# Tuning an antibody Fv against a bacterial DNA alkylation repair protein

This site on a bacterial DNA alkylation repair protein posed a mixed chemical problem. An antibody had to cover a largely hydrophobic helical patch while also satisfying the polar and positively charged side chains next to it. All structures and outcomes here were computed, with effects on binding judged from predicted complexes rather than measured.

Target: MTLDDVLAQLEKAGSAQTRKTYGRHGITSPMFGVSYAVLGKLVKTIKVDQALAEALWATGNHDARILATPVP

Starting Fv: VH: QVQLQQSGAELSKPGASVKMSCKASGYSFIFNFMHWIKQRPGQGLEWIGYIVPLKGLIEYNQNFKDKATLTADKSSSTAYMELSSLTSEDSAVYYCARGDDALDYWGQGTTLTVSS VL: DIQLTQSPSSLAVSAGDNVTMSCKSSQSLYDSEDDINYLAWYQQKPGQSPKLLIYWASNRYSGVPDRFTGSGSGTDFTLTISRVQVEDLAIYYCHQGADYSTFGGGTKLEIK

The predicted pose of the binder on its target:
């Protein structure tokens, strides 16, 4: 799955409500506003290899960086 | 089969502190908000706050920010709430609940009785 | 500081009746970008934990009978129970998740 494909999925999953919640916590990085519950499902369904993880992290986008980080 | 299993009833004295737990199973604990809710006998529901275990993000109802402390242990999938400086007003059932903008799974509640 | 006001505080009906109850918000719960009203309804039967009935104002949660209907938008919301059954004896709470979290005071439904 390409970086552009993943970013499109994140954009579609984002919400204004989630961006508002993250903003109250002082998160200032760019974001689509994907809830942690949705991100947790995407982590399990998107196979993020090292190259994709580096590309996701480099975007600076909050939601993308969660996907780029290994999680148990 | 999502389950939230709360710790047992507590009997405490005024001025003390108590720490109660909520053990999650059947879902990804670290990626979900865990809320805490207070219900005094014969009264309605009062939101205390939430924690997101992944990042340790915490938000409190202003009325509870000097009363409640929320923590989570990712390795045991357990959320905790500590209540400090107990008074009789803290006697209530306390629920943990999972969800973002709506709370779809609730624990069975922990009854706290504060008496001298 | 969003406040939710529920009415009536209690009502008693016969089995088979249709009932409605109201939840009014001090601020709009509608988000125009998301096209969602961030309002939920919960049922709390005696001695039990609350259970989610309705989310996003009108969506029934899994396993909830279709005689429970949520409606409304913005600041005015309604829960309707058609053909009330004895097991519907409970307190019903509305809840907003638009700005922090707030519960209404509850509406107690009794079956006479």
């Amino acid at each position: 799955m390409t970086l552009d494909d993943v970013l499109a999925q994140l954009e579609k999953a984002g919400s204004a409500q989630t961006r508002k919640t993250y903003g109250r916590h002082g998160i200032t990085s760019p974001m689509f506003g994907v809830s942690y519950a949705v991100l947790g499902k995407l982590v399990k369904t998107i196979k993020v290899d090292q190259a994709l993880a580096e590309a996701l992290w480099a975007t600076g986008n909050h939601d993308a960086r969660i996907l780029a980080t290994p999680v148990p | 089969q999502v389950q939230l299993q709360q710790s047992g009833a507590e009997l405490s004295k005024p001025g003390a502190s108590v720490k109660m737990s909520c053990k999650a199973s059947g879902y990804s604990f670290i990626f979900n908000f865990m809320h805490w809710i207070k219900q005094r006998p014969g009264q309605g529901l009062e939101w205390i706050g939430y924690i997101v275990p992944l990042k340790g993000l915490i938000e409190y109802n202003q009325n509870f920010k000097d009363k409640a402390t929320l923590t989570a242990d990712k390795s045991s999938s357990t959320a905790y709430m500590e209540l400090s400086s107990l008074t009789s007003e803290d006697s209530a059932v306390y629920y943990c609940a999972r969800g973002d903008d709506a709370l779809d799974y609730w624990g069975q509640g922990t009854t706290l009785t504060v008496s001298s | 500081d969003i406040q939710l006001t529920q009415s009536p505080s209690s009502l008693a009906v016969s089995a088979g009746d249709n009932v409605t109850m109201s939840c009014k918000s001090s601020q709009s719960l509608y988000d125009s970008e998301d096209d969602i009203n961030y309002l939920a309804w919960y049922q709390q039967k005696p001695g039990q934990s609350p259970k989610l009935l309705i989310y996003w104002a009108s969506n029934r949660y899994s396993g909830v009978p279709d005689r429970f209907t949520g409606s409304g938008s913005g600041t005015d919301f309604t829960l309707t129970i058609s053909r009330v059954q004895v097991e519907d004896l409970a307190i019903y709470y509305c809840h907003q998740g638009a700005d922090y979290s707030t519960f209404g005071g509850g509406t107690k439904l009794e079956i006479k």

HC and LC mark the antibody's heavy and light chains, each numbered sequentially. At the start, the HC loops surrounded target Y36 and reached H25, while acidic LC residues faced target R19, K20 and R24. Each mutant was built on and compared with the reference, meaning the best design so far.

## 1. LC E33R+Y38L

LC E33R+Y38L made binding far less likely, by the model, and left no reliable pose. LC E33 had formed a salt bridge with target R19, and LC Y38 had rested against target Q17. Charge repulsion was a plausible cause, but neither mutation was tested alone.

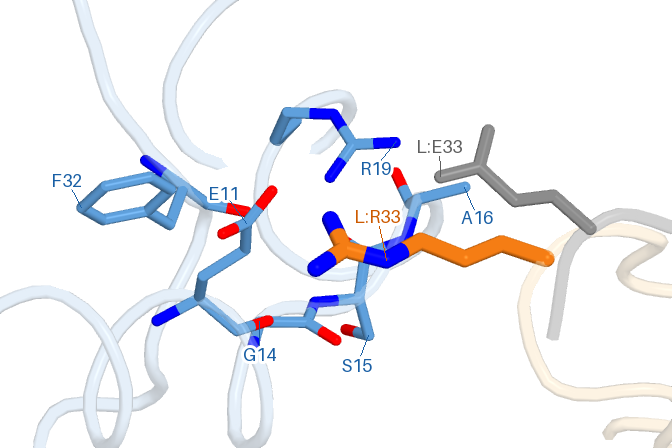
LC E33R near target A16 and R19, overlaid on the earlier pose, with the old side chain gray, the new one orange and target residues blue. Throughout, dashed lines are the polar contacts of just the one model drawn; the text goes by what most predictions agree on, which may be fewer bonds.

## 2. HC F31I + LC Y100F

With HC F31I + LC Y100F, the modelled interface deteriorated sharply, and the antibody could not be placed with confidence. HC F31 had lain against target Y36, L39, G40, I66 and V71, and LC Y100 against target R24. Branched isoleucine may have fitted the hydrophobic patch poorly.

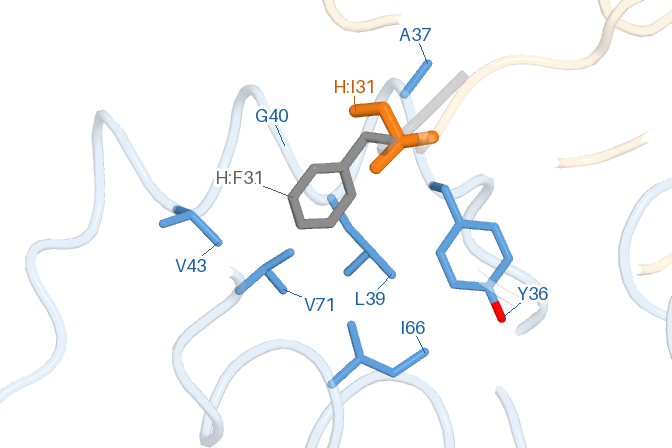
HC F31I beside target Y36, L39, I66 and V71.

## 3. HC L57Y + LC G97P

HC L57Y + LC G97P left predicted binding about level and was not kept. The tyrosine added contact with target I27. However, LC backbone hydrogen bonds from position 97 to target Q17 and from A98 to target K20 disappeared, as did the LC D99 salt bridges. Gains and losses may have cancelled.

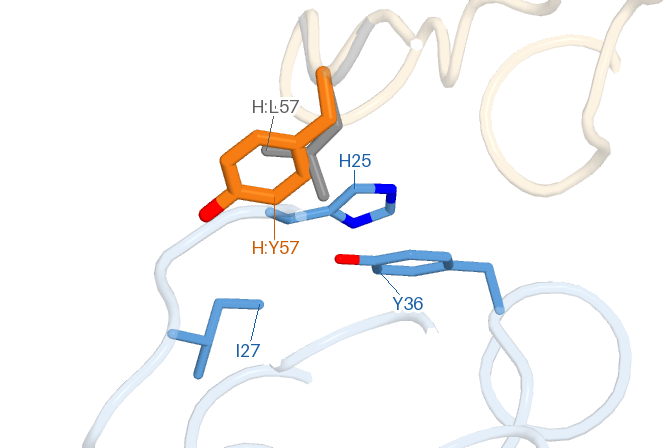
HC L57Y with target H25, I27 and Y36.

## 4. HC K55E+L57F

The modelled interaction got stronger with HC K55E+L57F, which became the reference. In CDR-H2, lysine had simply leaned on target Y36, whereas glutamate hydrogen-bonded to both Y36 and H62. Phenylalanine kept leucine's contacts and extended to target I27. Either the new polar partners or the broader ring could have helped.

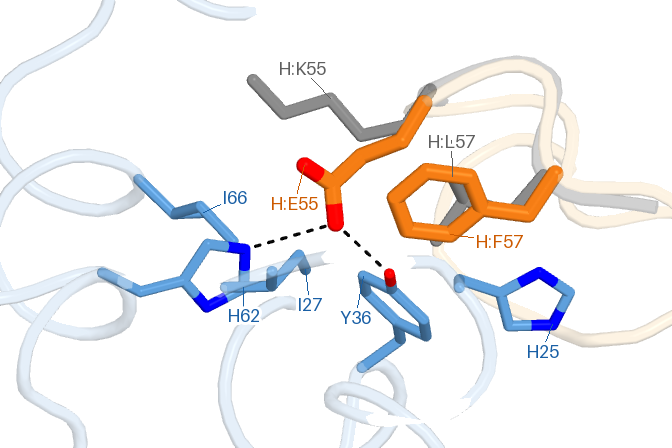
HC K55E+L57F among target H25, I27, Y36 and H62.

## 5. LC Y100S

LC Y100S was about as likely to bind as the reference, by the model, and was dropped. Serine only grazed target R24, and the salt bridge from LC D99 to target K20 was lost. This CDR-L3 ring apparently contributed little.

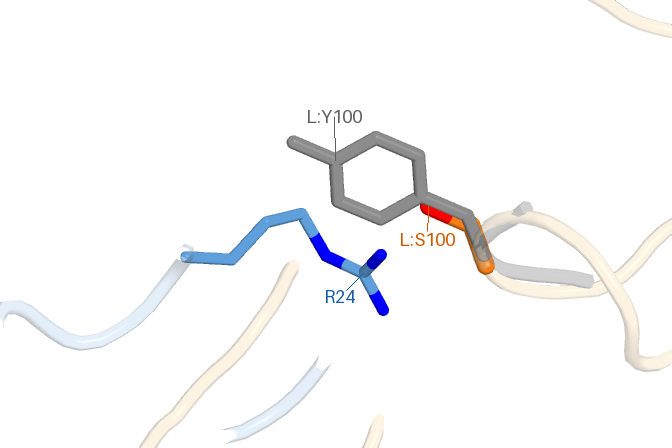
LC Y100S next to target R24.

## 6. HC F31H

HC F31H weakened the modelled interaction. Histidine preserved this CDR-H1 position's backbone hydrogen bond to target A37 but lost L39, V43 and I66. A smaller, more polar ring probably suited those aliphatic side chains less well.

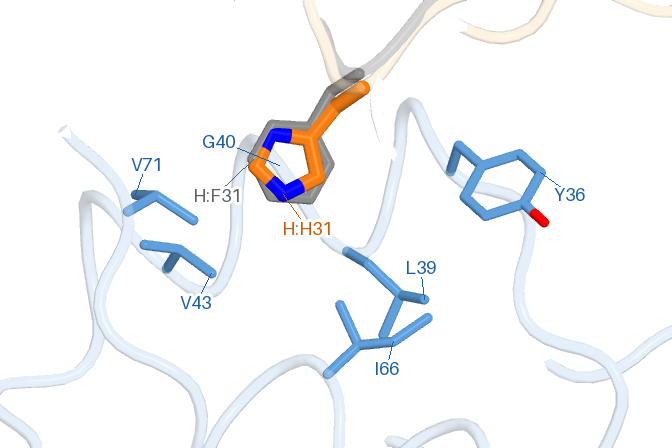
HC F31H facing target L39, V43 and I66.

## 7. HC F31Y + LC Y38V

Predicted binding fell steeply with HC F31Y + LC Y38V, and no trustworthy pose emerged. A hydroxyl may have been costly to bury in the target's hydrophobic patch, or valine too short to cover target Q17.

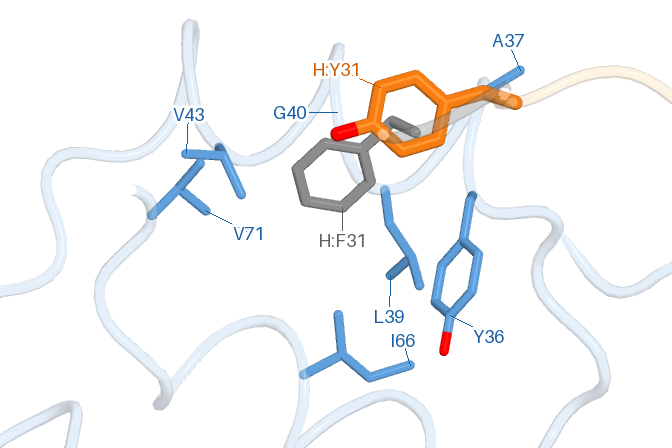
HC F31Y by target Y36, L39, V43 and V71.

## 8. HC E55F

HC E55F made the modelled interaction much weaker. The ring touched target Y36, H62 and I66 but could not replace glutamate's hydrogen bonds, and neighbouring HC L54 lost its hold on I66. Polar pairing seemed to matter more here than added bulk.

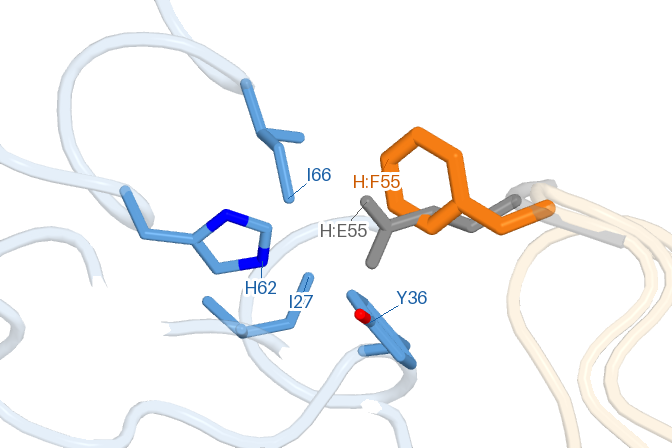
HC E55F with target Y36, H62 and I66.

## 9. HC L54M + LC Y38M

By the model, HC L54M + LC Y38M was far less likely to bind, and its pose was uncertain. HC L54 had nestled against target Y36 and I66, and LC Y38 against target Q17. Flexible methionines may have reproduced those shapes poorly, though the blame could not be divided.

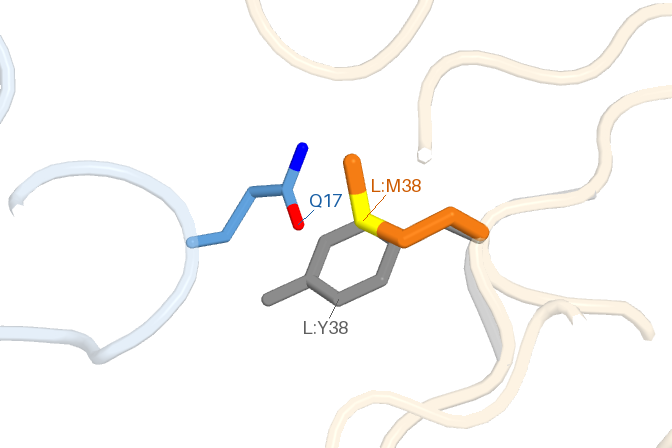
LC Y38M near target Q17, overlaid on the earlier pose.

## 10. HC F33V + LC Y100I

The modelled interface held steady with HC F33V + LC Y100I, so the reference stayed. Valine gave up target T21 and scarcely reached Y36, while isoleucine maintained contact with target R24. Neither original ring appeared essential in this setting.

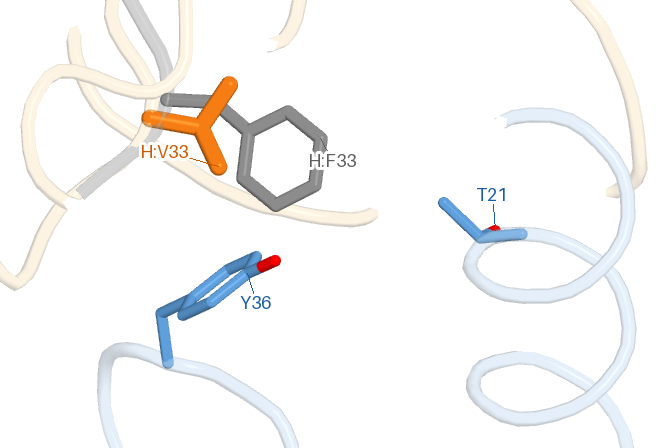
HC F33V beside target T21 and Y36.

## 11. LC D31E+D99S

LC D31E+D99S made little difference to predicted binding and was not adopted. Serine lost the salt bridges to target K20 and R24, but the longer glutamate in CDR-L1 formed its own with K20. One acid may have compensated for the other.

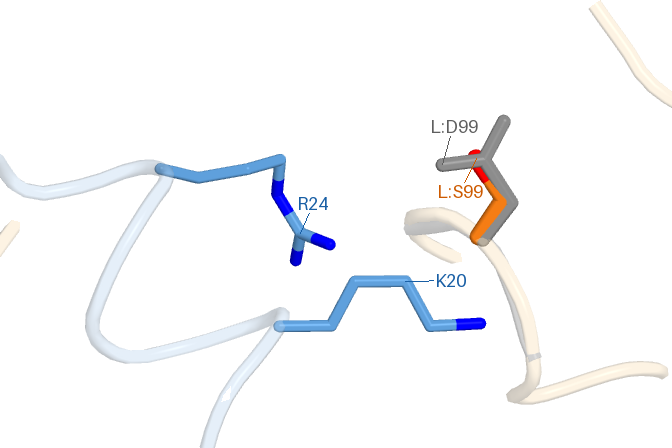
LC D99S with target K20 and R24.

## 12. HC V52W

After HC V52W, the modelled interface deteriorated badly. Tryptophan still met target Y36, but HC E55 lost its hydrogen bond and packing there, and HC I30 shifted from target V71 to P72. The large indole probably displaced its neighbours.

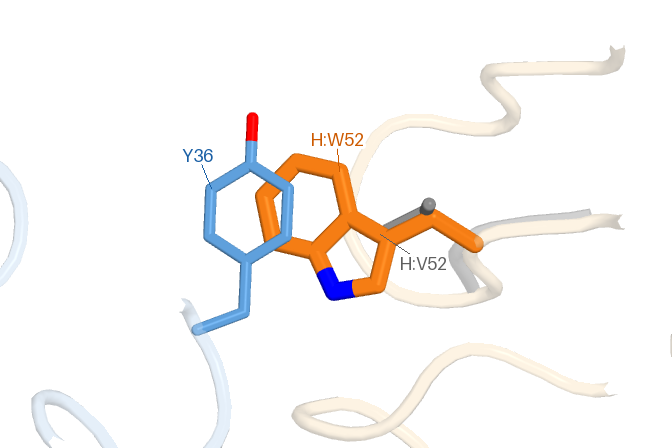
HC V52W next to target Y36.

## 13. LC D31V+D34N

LC D31V+D34N greatly weakened the modelled interaction. LC D34 had hydrogen-bonded to the backbone of target A16 and Q17, at the start of a helix, where negative charge is generally favorable. Asparagine lost those bonds, and LC A98 lost its own to target Q17 and K20. LC position 31 stayed marginal, making D34N the likelier, though unproven, cause.

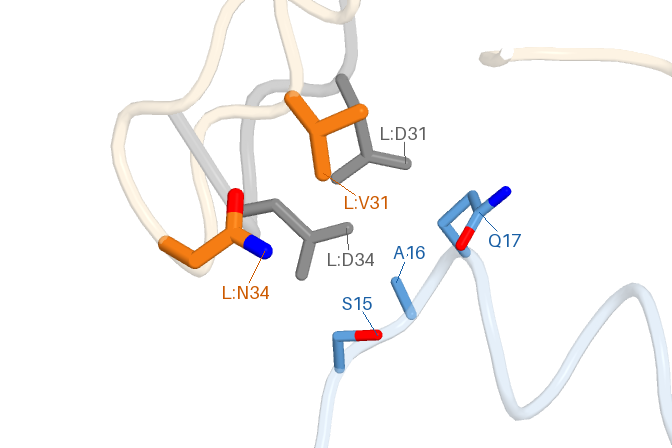
LC D31V+D34N near target S15, A16 and Q17.

## 14. HC Y50L

HC Y50L left the antibody much less likely to bind, by the model, with no dependable pose. Tyrosine had both touched and hydrogen-bonded to target H25. Leucine's side chain cannot make that bond, which may have left the histidine without a partner.

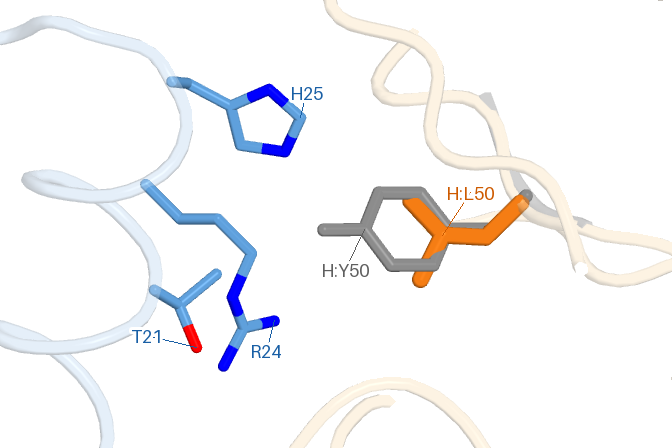
HC Y50L near target T21, R24 and H25, overlaid on the earlier pose.

## 15. HC F33Y

HC F33Y improved the modelled interface and was carried into the new reference. Tyrosine sat against target T21 and Y36 just as phenylalanine had, so the contacts did not explain the gain.

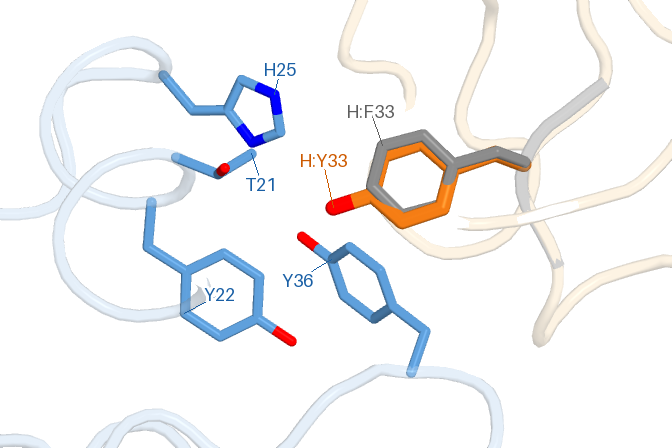
HC F33Y among target T21, H25 and Y36.

## 16. HC Y50N+V52I

With HC Y50N+V52I, the modelled interaction got stronger, and both mutations joined the reference. Asparagine made no lasting target contact, but HC Y33 now touched and hydrogen-bonded to target H25. Isoleucine stayed against target Y36, while HC F31 lost target I66.

The handover at H25 may explain why removing HC Y50 was tolerated here but not in mutant 14, where HC position 33 had no hydroxyl. The separate contributions of the two mutations remained unknown.

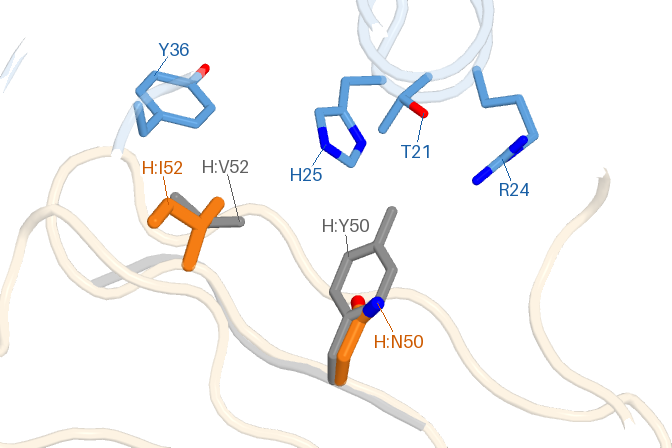
HC Y50N+V52I with target H25 and Y36.

## 17. HC F31L

Binding became less likely with HC F31L, by the model, and the reference stood. Leucine kept the backbone bond to target A37 but lost L39, G40 and V43, and the HC E55 hydrogen bonds also vanished. Hydrophobicity alone seemed insufficient without the ring's reach.

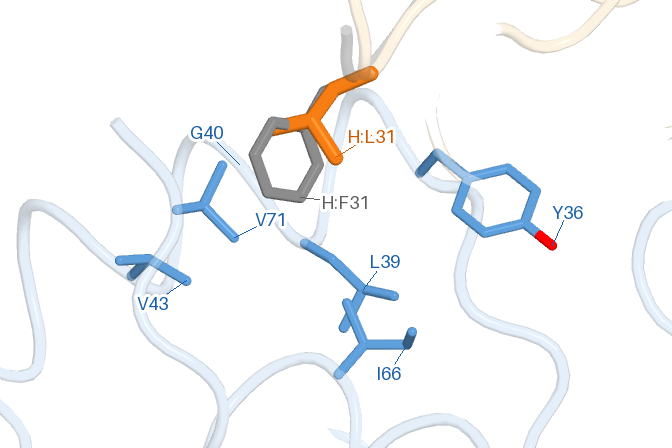
HC F31L facing target Y36, L39, G40 and V43.

## What this target wants from a binder

The best design was mutant 16, carrying HC F33Y+Y50N+V52I+K55E+L57F. Its interface was predicted with confidence, and its modelled interaction was far stronger than that of the starting Fv.

Final Fv: VH: QVQLQQSGAELSKPGASVKMSCKASGYSFIFNYMHWIKQRPGQGLEWIGNIIPLEGFIEYNQNFKDKATLTADKSSSTAYMELSSLTSEDSAVYYCARGDDALDYWGQGTTLTVSS VL: DIQLTQSPSSLAVSAGDNVTMSCKSSQSLYDSEDDINYLAWYQQKPGQSPKLLIYWASNRYSGVPDRFTGSGSGTDFTLTISRVQVEDLAIYYCHQGADYSTFGGGTKLEIK

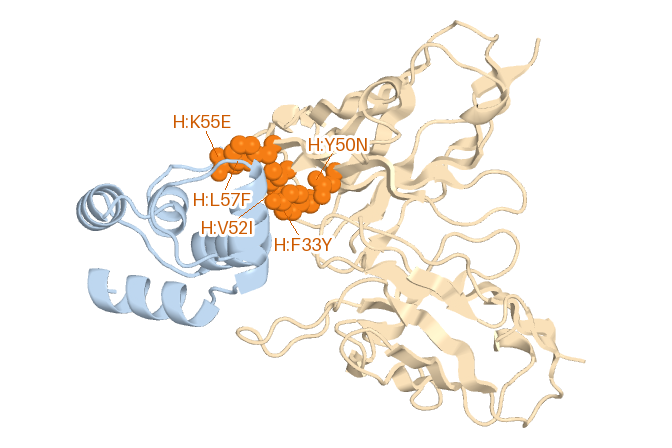
The final complex, with the target pale blue, the antibody pale orange and side chains that differ from the start as orange spheres.

On the hydrophobic side, the predictions favored phenylalanine at HC 31 and modest aliphatic side chains at HC 52 and 54, around target Y36. They also favored polar partners for the target's rings: glutamate at HC 55 for Y36 and H62, and a tyrosine at HC 33 or 50 for H25. Aromatics at HC 57 reached target I27, although their benefit was never isolated.

On the charged side, the favored designs kept LC D34 at the start of the target helix and acids near target R19, K20 and R24. LC Y38 looked worth retaining, though it was only ever changed alongside another residue. LC 100 was permissive.

The predictions argued against smaller or more polar replacements at HC 31, a bulky ring at HC 52, a nonpolar ring at HC 55, and removing the hydrogen-bond partner of target H25 without supplying another.